# Nanobody side chains against the toxin RelE

The target is the addiction module toxin RelE from the Bacteroidota/Chlorobiota group, possibly a single domain of it, and the binder is a nanobody. All structures and binding effects here are computed, not measured.

Target sequence: MKVHLIRKETIQAYTLKNARSKSSFRLWLTAIRFADWQAPEDIQDTFGAADLLGNGSNRVVFDIGGNNYRMICKYAFGEKQVHLFVCWIGTHAAYDKLCKHNEQYTVNLY

Starting nanobody: QVQLVESGGGLVQVGGSLRLSCVVSGSTLDEYLLGWYRQAPGKRREMVADIFGDSNPDYAGSVKGRFTISRDNAKKTSYLQMNNVKPEDTGVYYCRLRGDDEYWGQGTQVTVSS

The predicted pose of the binder on its target:
Amino acid sequence: MKVHLIRKETIQAYTLKNARSKSSFRLWLTAIRFADWQAPEDIQDTFGAADLLGNGSNRVVFDIGGNNYRMICKYAFGEKQVHLFVCWIGTHAAYDKLCKHNEQYTVNLY
Amino acid sequence: QVQLVESGGGLVQVGGSLRLSCVVSGSTLDEYLLGWYRQAPGKRREMVADIFGDSNPDYAGSVKGRFTISRDNAKKTSYLQMNNVKPEDTGVYYCRLRGDDEYWGQGTQVTVSS
Repeated sequence: MKVHLIRKETIQAYTLKNARSKSSFRLWLTAIRFADWQAPEDIQDTFGAADLLGNGSNRVVFDIGGNNYRMICKYAFGEKQVHLFVCWIGTHAAYDKLCKHNEQYTVNLY
Repeated sequence: QVQLVESGGGLVQVGGSLRLSCVVSGSTLDEYLLGWYRQAPGKRREMVADIFGDSNPDYAGSVKGRFTISRDNAKKTSYLQMNNVKPEDTGVYYCRLRGDDEYWGQGTQVTVSS
């Protein structure tokens, strides 16, 4: 199934405020356009370093720009497409702080 | 012309139960992440529960096991069943549709008496 991203504009707004992230997110957006996922494990076929959070959260964490940025998304597998909701974007250090408080499972900035 | 109207809020005793409703007009529930959020005075709005289609619901850790989100597509209504309520559950509860567009209700007050 193709991926329906909610929303590309959220990522674009982040890159406007964090200009050094722009090329890394462009590569990620290009890869997502060609993704074909049938189950959550297939996300790792497109993004080998992606971390499926589990704990019933339906969340995945993407590495953006290697160790520079993290993006948390919530996924939902529909009948015709995978819906992917951006929940949080930040630096690797900010992501580590979220994890110390177990907020990666529930945070939603968007 | 999409509108979300919450109802069912009010005063509830600690350990009691309350059911919130959100009626949607001007749209279907299809293709939206359907959510309930809450905001206590002086705090940020936080996710309480959400659901997409027939998938498993997601819950904040503080409400898991006590609250249940559900939906009725025919009635275009979302429900939040709140059981065994605690003082920290006090706040304004908002329903949300999230997709290519985003819609919020105006909120319904829940007050848990200690």

Numbering runs sequentially along each chain, with no antibody scheme.

The starting design lies across the target's strands and neighbouring loops. Leu33 in CDR1 rests against target Lys74 and Phe85. In CDR2, Asp50 and Asp58 both form salt bridges with Lys74, while Phe52 covers target Ala76, His83 and Phe85. In CDR3, Arg96 and Arg98 hydrogen-bond to the target backbone at Tyr110 and Val86 respectively, and Asp100 reaches target His4 and Arg7. Framework Tyr37 hydrogen-bonds to target Asn108.

Each step makes one or more swaps in the template, the best design so far, and is compared with it.

## Step 1: Arg96His/Asp100Glu

With Arg96His/Asp100Glu in CDR3, computed binding goes down. Arg96 reaches the backbone of target Tyr110, whereas the shorter histidine finds no lasting partner. Glu100 keeps the hydrogen bond to target His4 and leans against it, but the backbone bond to target Arg7 disappears. Either loss could be responsible, and the starting design remains the template.

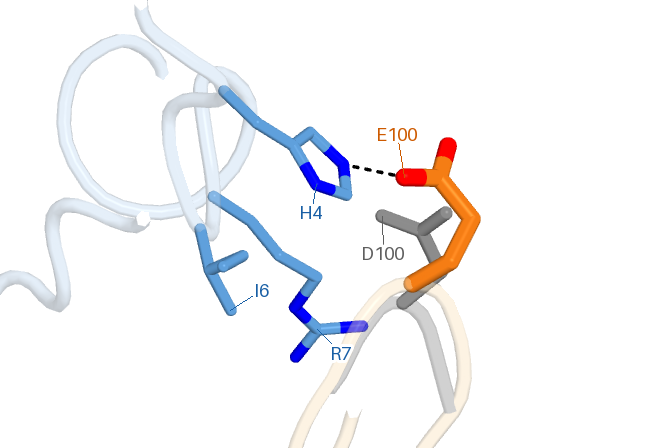
Asp100Glu beside target His4, Ile6 and Arg7, with the old side chain in gray, the new one in orange and target residues in blue. Throughout, dashed lines are the polar contacts of just the one model drawn; the text counts only contacts that most of the models share.

## Step 2: Asp58Tyr

Asp58Tyr in CDR2 gives higher predicted affinity. The aspartate touches target Ser57 and pairs with Lys74. Tyrosine gives up that salt bridge and lays its ring against target Gly56, Ser57 and Tyr105. Broad contact with these loops seems to be worth more than the charge pair, perhaps because binder Asp50 already serves Lys74. Elsewhere, binder Glu31 gains contact with target His83, and Phe52 leaves target Phe85. This variant becomes the template.

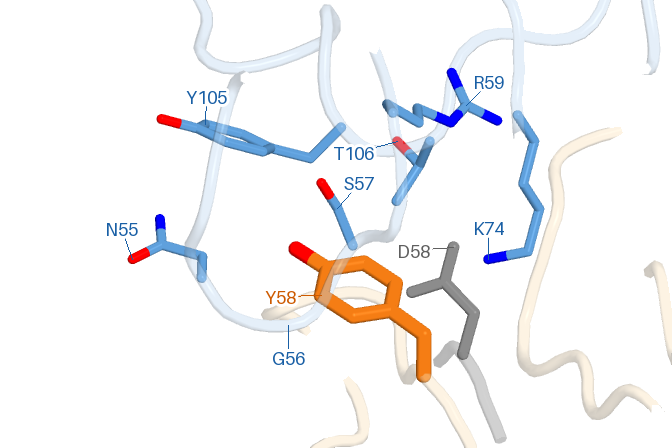
Asp58Tyr with target Gly56, Ser57, Lys74 and Tyr105.

## Step 3: Leu33Tyr

After Leu33Tyr in CDR1, computed binding goes down sharply. Tyrosine keeps the leucine's contacts with target Lys74 and Phe85, reaches Ala76, and adds hydrogen bonds to target Asn58 and the Tyr75 backbone. However, binder Asp50 no longer sits snugly against Lys74. The larger ring may crowd this area, at a cost the new bonds cannot repay. Leu33 stays.

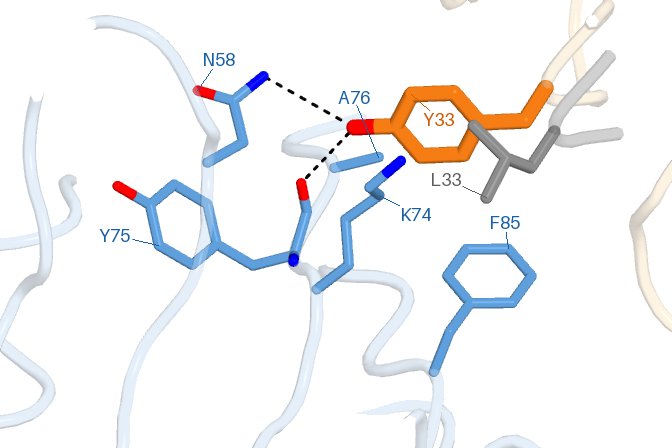
Leu33Tyr with target Asn58, Lys74, Tyr75, Ala76 and Phe85.

## Step 4: Leu33Ile

Predicted affinity is much lower with Leu33Ile. Isoleucine touches the same target Lys74 and Phe85, so its own contacts do not explain the drop. Around it, binder Asp50 loosens against Lys74, Tyr37 loosens against target Asn108, and Arg98 loses a hydrogen bond to Asn108. Branching closer to the backbone may shift these neighbours, suggesting that position 33 is sensitive to shape as well as size. The swap is dropped.

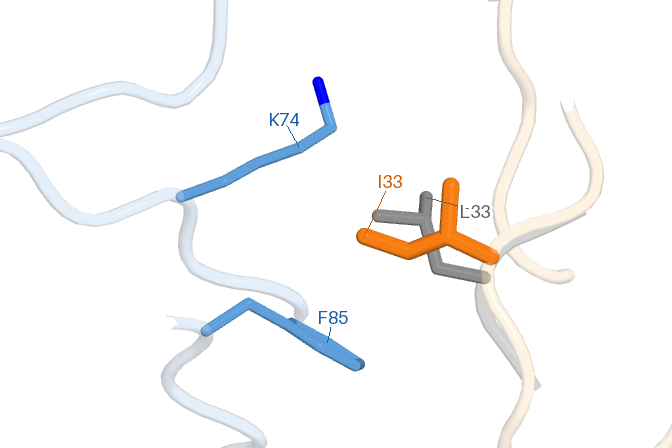
Leu33Ile with target Lys74 and Phe85.

## Step 5: Asp50Gln/Phe52Met

The CDR2 pair Asp50Gln/Phe52Met sends computed binding far down. The variant cannot be placed reliably on the target, so its contacts are unknown. It removes both the charge facing target Lys74 and the ring that, in the template, covers target Ala76, Gly78 and His83. This step cannot apportion the damage, and neither swap is kept.

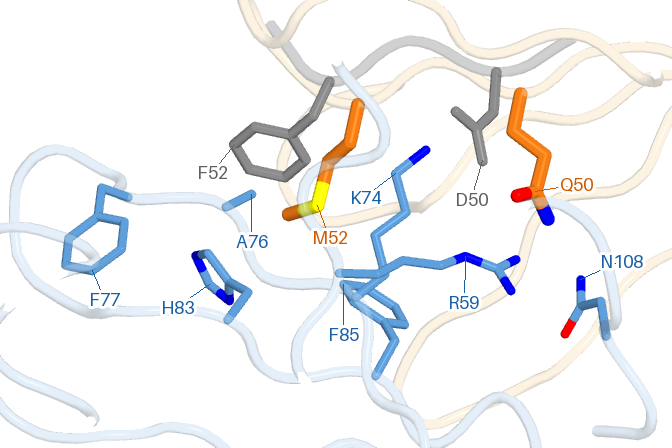
Asp50Gln/Phe52Met with target Lys74, Ala76, His83 and Phe85.

## Step 6: Asp50Tyr/Arg98Phe

Asp50Tyr/Arg98Phe, spanning CDR2 and CDR3, makes predicted affinity much lower. Again, no dependable binding arrangement emerges. In the template, Asp50 pairs with target Lys74, while Arg98 lies against target Phe85 and hydrogen-bonds to Asn108 and the Val86 backbone. Tyrosine lacks the negative charge and phenylalanine has no side-chain hydrogen-bond donor, so either swap could contribute. The template is unchanged.

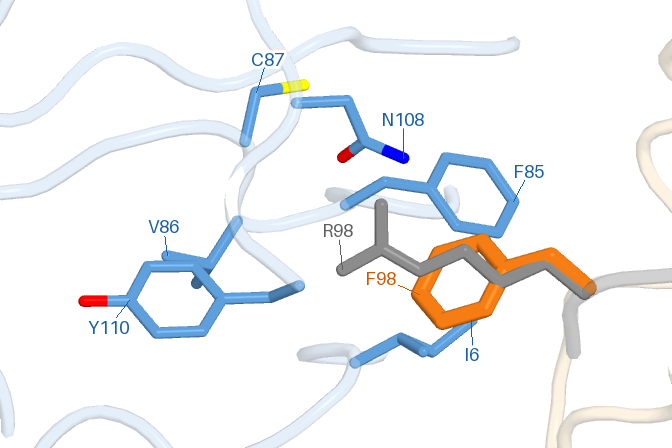
Arg98Phe, laid onto the template's pose, with target Phe85, Val86, Asn108 and Tyr110.

## Step 7: Tyr58Ile/Gly99Leu

Computed binding goes down steeply with Tyr58Ile/Gly99Leu. Ile58 touches target Ser57 and Thr106 but misses Gly56 and Tyr105. In CDR3, where glycine only grazes target Ile6 and Phe85, leucine presses against both and against His4. Meanwhile, binder Glu31 loses target His83, Leu33 loses target Lys74, and Arg98 comes near the similarly charged target Arg7. The added hydrophobic contact apparently cannot offset these changes, and both swaps are discarded.

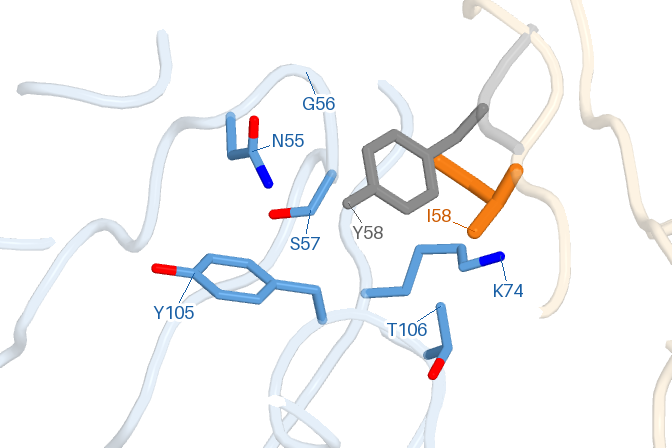
Tyr58Ile with target Gly56, Ser57, Tyr105 and Thr106.

## Step 8: Tyr58Gln/Gly99Met

For Tyr58Gln/Gly99Met, predicted affinity is lower. Gln58 retains target Gly56 and Ser57, touches target Asn58 and hydrogen-bonds to Lys74, but does not reach Tyr105. Met99 spreads over target His4, Ile6, His83 and Phe85. Binder Glu31 again loses His83, and Arg98 loses its bond to target Asn108. Bulk at 99 may displace neighbours, though its effect cannot be separated from losing the ring at 58. Tyr58 and Gly99 remain.

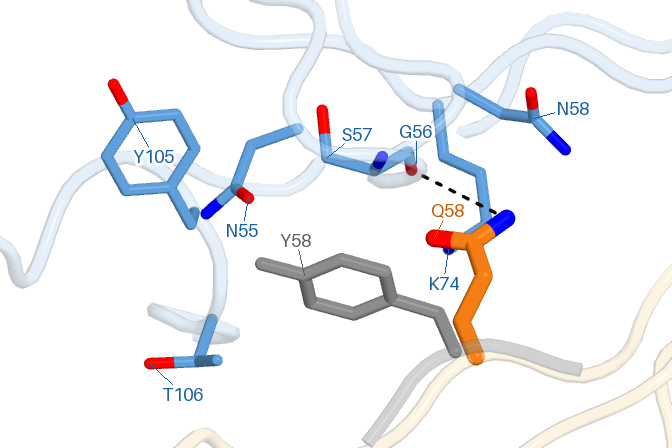
Tyr58Gln with target Gly56, Ser57, Asn58, Lys74 and Tyr105.

## Step 9: Glu102Asp

With Glu102Asp in CDR3, computed binding goes up. The side chain shortens and keeps its charge, and neither version makes lasting contact with the target. The contacts offer no explanation, although an effect on the loop's shape is possible. Asp102 joins the template.

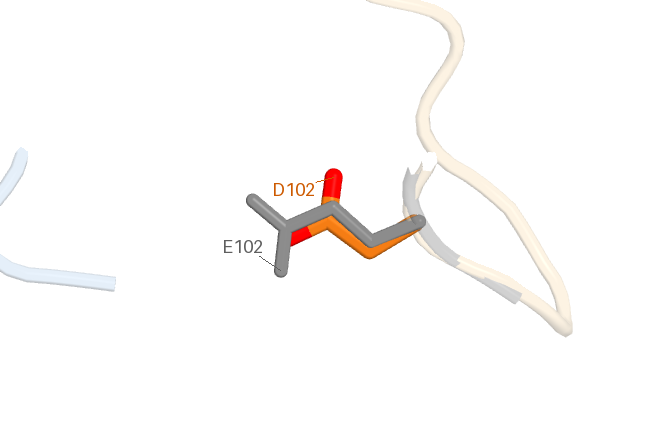
Asp102 in place of Glu102, with no target residue close enough to draw.

## Step 10: Arg98Lys/Asp100Ser

Arg98Lys/Asp100Ser in CDR3 leaves predicted affinity much lower. Lysine still lies against target Phe85, but bonds to the Tyr110 backbone instead of Val86 and Asn108. Ser100 trades the bond to target His4 for one from its backbone to target Arg7, and binder Asp50 loosens against target Lys74. Arginine's branched tip may bridge partners that lysine cannot, but the loss at His4 could matter too. Neither swap carries forward.

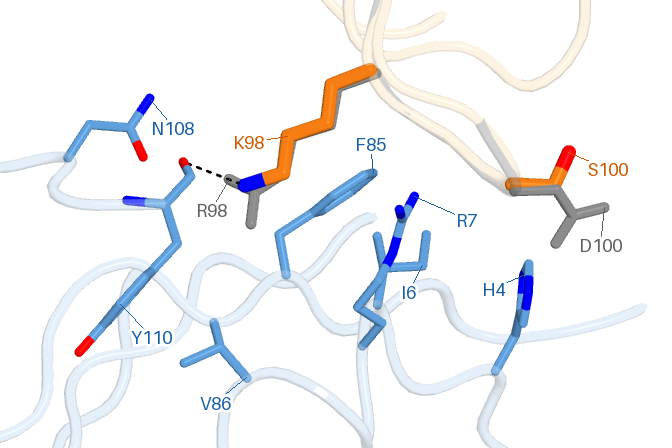
Arg98Lys/Asp100Ser with target His4, Arg7, Phe85, Val86, Asn108 and Tyr110.

## Step 11: Thr28Ile

Predicted affinity is higher after Thr28Ile in CDR1. A small polar side chain becomes a hydrophobic one, yet neither engages the target persistently. The interface contacts do not account for the gain. Ile28 is carried forward.

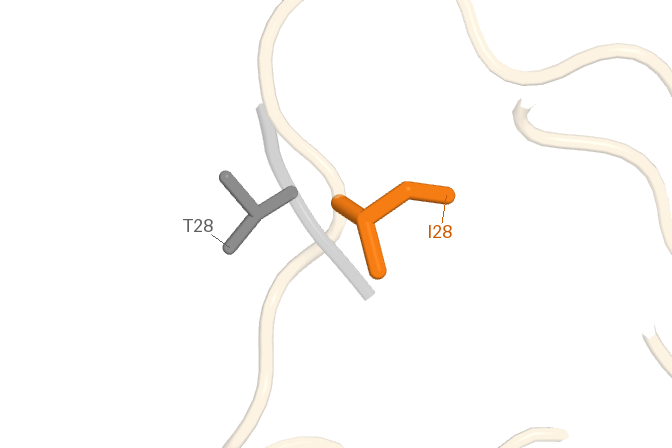
Thr28Ile, with no target residue close enough to draw.

## Step 12: Asp50Gln

On its own, Asp50Gln takes computed binding down by a large margin. Aspartate nestles against target Lys74 and forms a salt bridge, while neutral glutamine merely brushes Lys74 and Asn108. Binder Glu31 also loosens against target His83, and Phe52 shifts from target Gly78 toward Phe85. The short, charged side chain appears to be an anchor, and its loss may explain much of step 5. Asp50 stays.

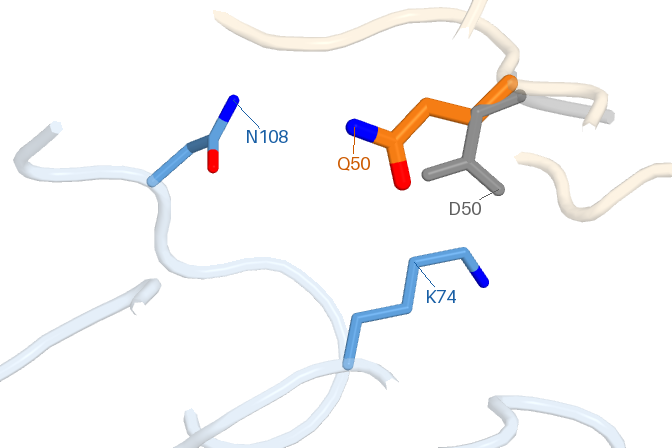
Asp50Gln with target Lys74 and Asn108.

## Step 13: Tyr58Asp

Tyr58Asp restores the starting residue, and predicted affinity is far lower. The salt bridge to target Lys74 returns and Ser57 stays in contact, but Gly56 and Tyr105 are left uncovered. Binder Phe52 again moves from target Gly78 to Phe85. Acidic residues facing the same lysine thus seem unequal in value: position 50 benefits from one, while 58 does better with a ring. The template keeps Tyr58.

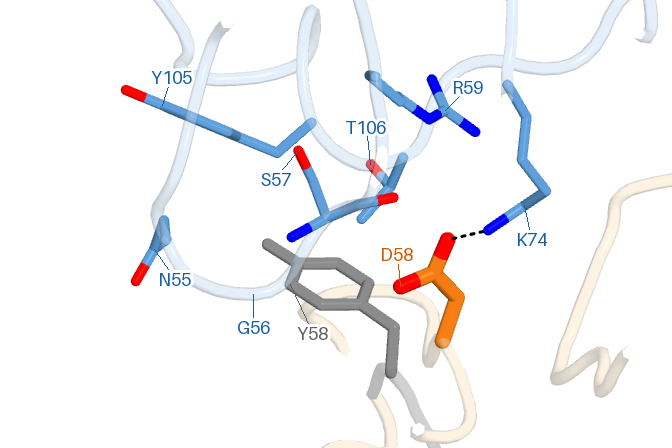
Tyr58Asp with target Gly56, Ser57, Lys74 and Tyr105.

## Step 14: Leu33Ala/Arg98His

Under Leu33Ala/Arg98His, computed binding goes down heavily. The variant's placement is too uncertain to read contacts from. Both original residues, from CDR1 and CDR3, rest against target Phe85. Alanine probably leaves a gap there and beside target Lys74, while histidine may be too short for arginine's hydrogen bonds. Their separate effects are unknown, and both are set aside.

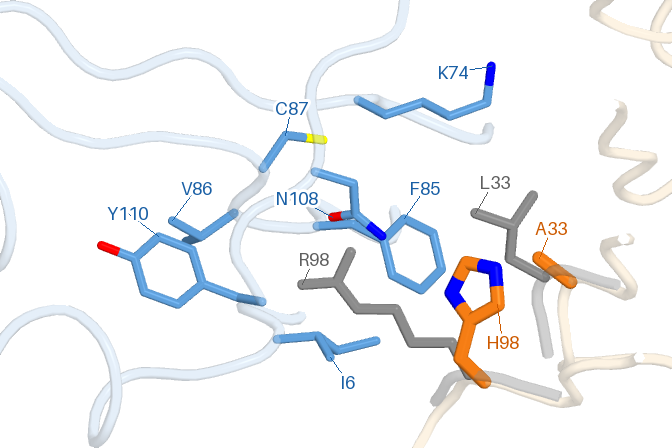
Leu33Ala/Arg98His, laid onto the template's pose, with target Lys74, Phe85, Val86 and Asn108.

## Step 15: Asp30Ser/Tyr58Phe

Asp30Ser/Tyr58Phe yields higher predicted affinity. Phenylalanine keeps tyrosine's contacts with target Gly56, Ser57 and Tyr105, so the hydroxyl looks dispensable. Position 30 in CDR1 has no lasting target contact before or after, but neighbouring Glu31 now meets target Gly78 and hydrogen-bonds to the Glu79 backbone. Removing a negative charge at 30 may ease that approach, although Glu31 itself ends up near Glu79's like charge. Neither swap can take sole credit, and both enter the template.

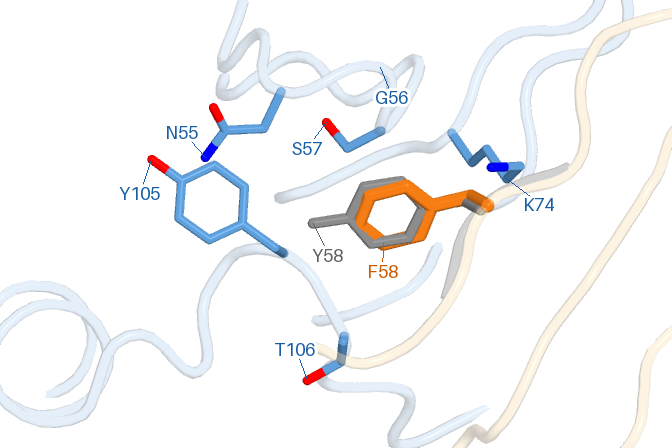
Tyr58Phe with target Gly56, Ser57 and Tyr105.

## Step 16: Phe58Ile

With Phe58Ile, computed binding goes down markedly. Isoleucine holds target Ser57 but loses Gly56 and Tyr105, and binder Glu31 gives up its new contacts with target Gly78 and Glu79. Hydrophobicity alone seems insufficient here; the reach and flat face of a ring probably matter. Phe58 is retained.

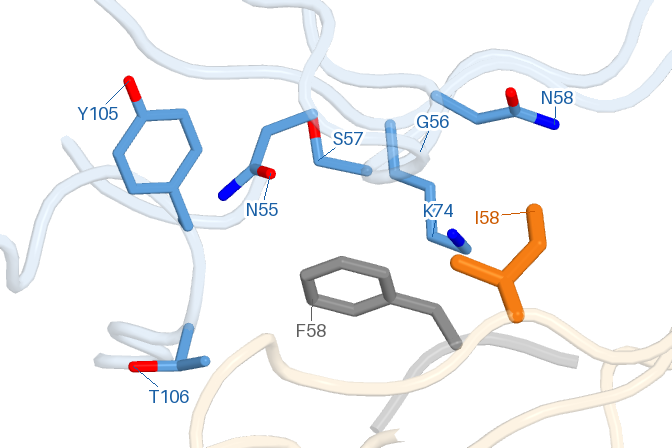
Phe58Ile with target Gly56, Ser57 and Tyr105.

## The final design

The best design comes from step 15 and differs from the start by Thr28Ile/Asp30Ser/Asp58Phe/Glu102Asp. Its predicted affinity is much higher than the starting design's, and its interface is modelled with confidence.

Final sequence: QVQLVESGGGLVQVGGSLRLSCVVSGSILSEYLLGWYRQAPGKRREMVADIFGDSNPFYAGSVKGRFTISRDNAKKTSYLQMNNVKPEDTGVYYCRLRGDDDYWGQGTQVTVSS

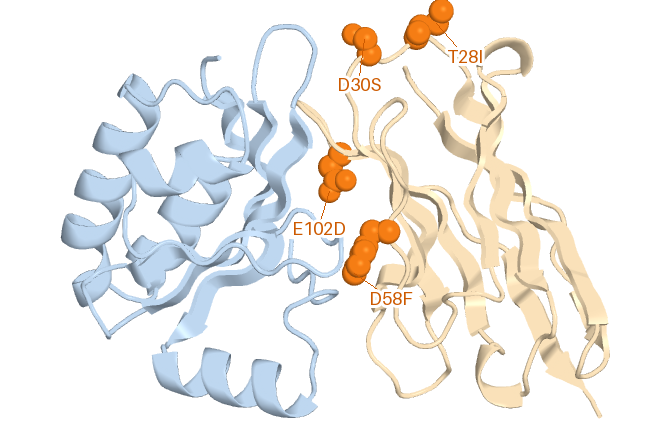
The whole final complex, with the target in pale blue, the binder in pale orange and side chains that differ from the start as orange spheres.

## What this target wants

The predictions favor a short acid at binder position 50 to pair with target Lys74, leucine at 33 against Lys74 and Phe85, and an aromatic ring at 58 spanning target Gly56, Ser57 and Tyr105. Single swaps support each of these choices.

They also favor keeping binder Phe52 over target Ala76, Gly78 and His83, Arg98 bridging target Val86 and Asn108, Arg96 at the target's Tyr110 backbone, and Asp100 at target His4. This evidence is less direct, since those positions change only in pairs. In the final model, binder Glu31 engages target His83 and the Gly78–Glu79 loop, while framework Tyr37, Arg44 and Met47 meet target Asn108, Glu103 and Thr106 respectively; none is tested by a swap. Ile28 and Asp102 raise computed binding without lasting target contact.

The predictions argue against removing the charge at 50, enlarging or rebranching Leu33, and giving up the ring at 58. Bulky residues at 99 appear only in pairs with lower predicted affinity. Extra contacts are no guarantee, particularly when they come with a looser fit around target Lys74, His83 or Asn108.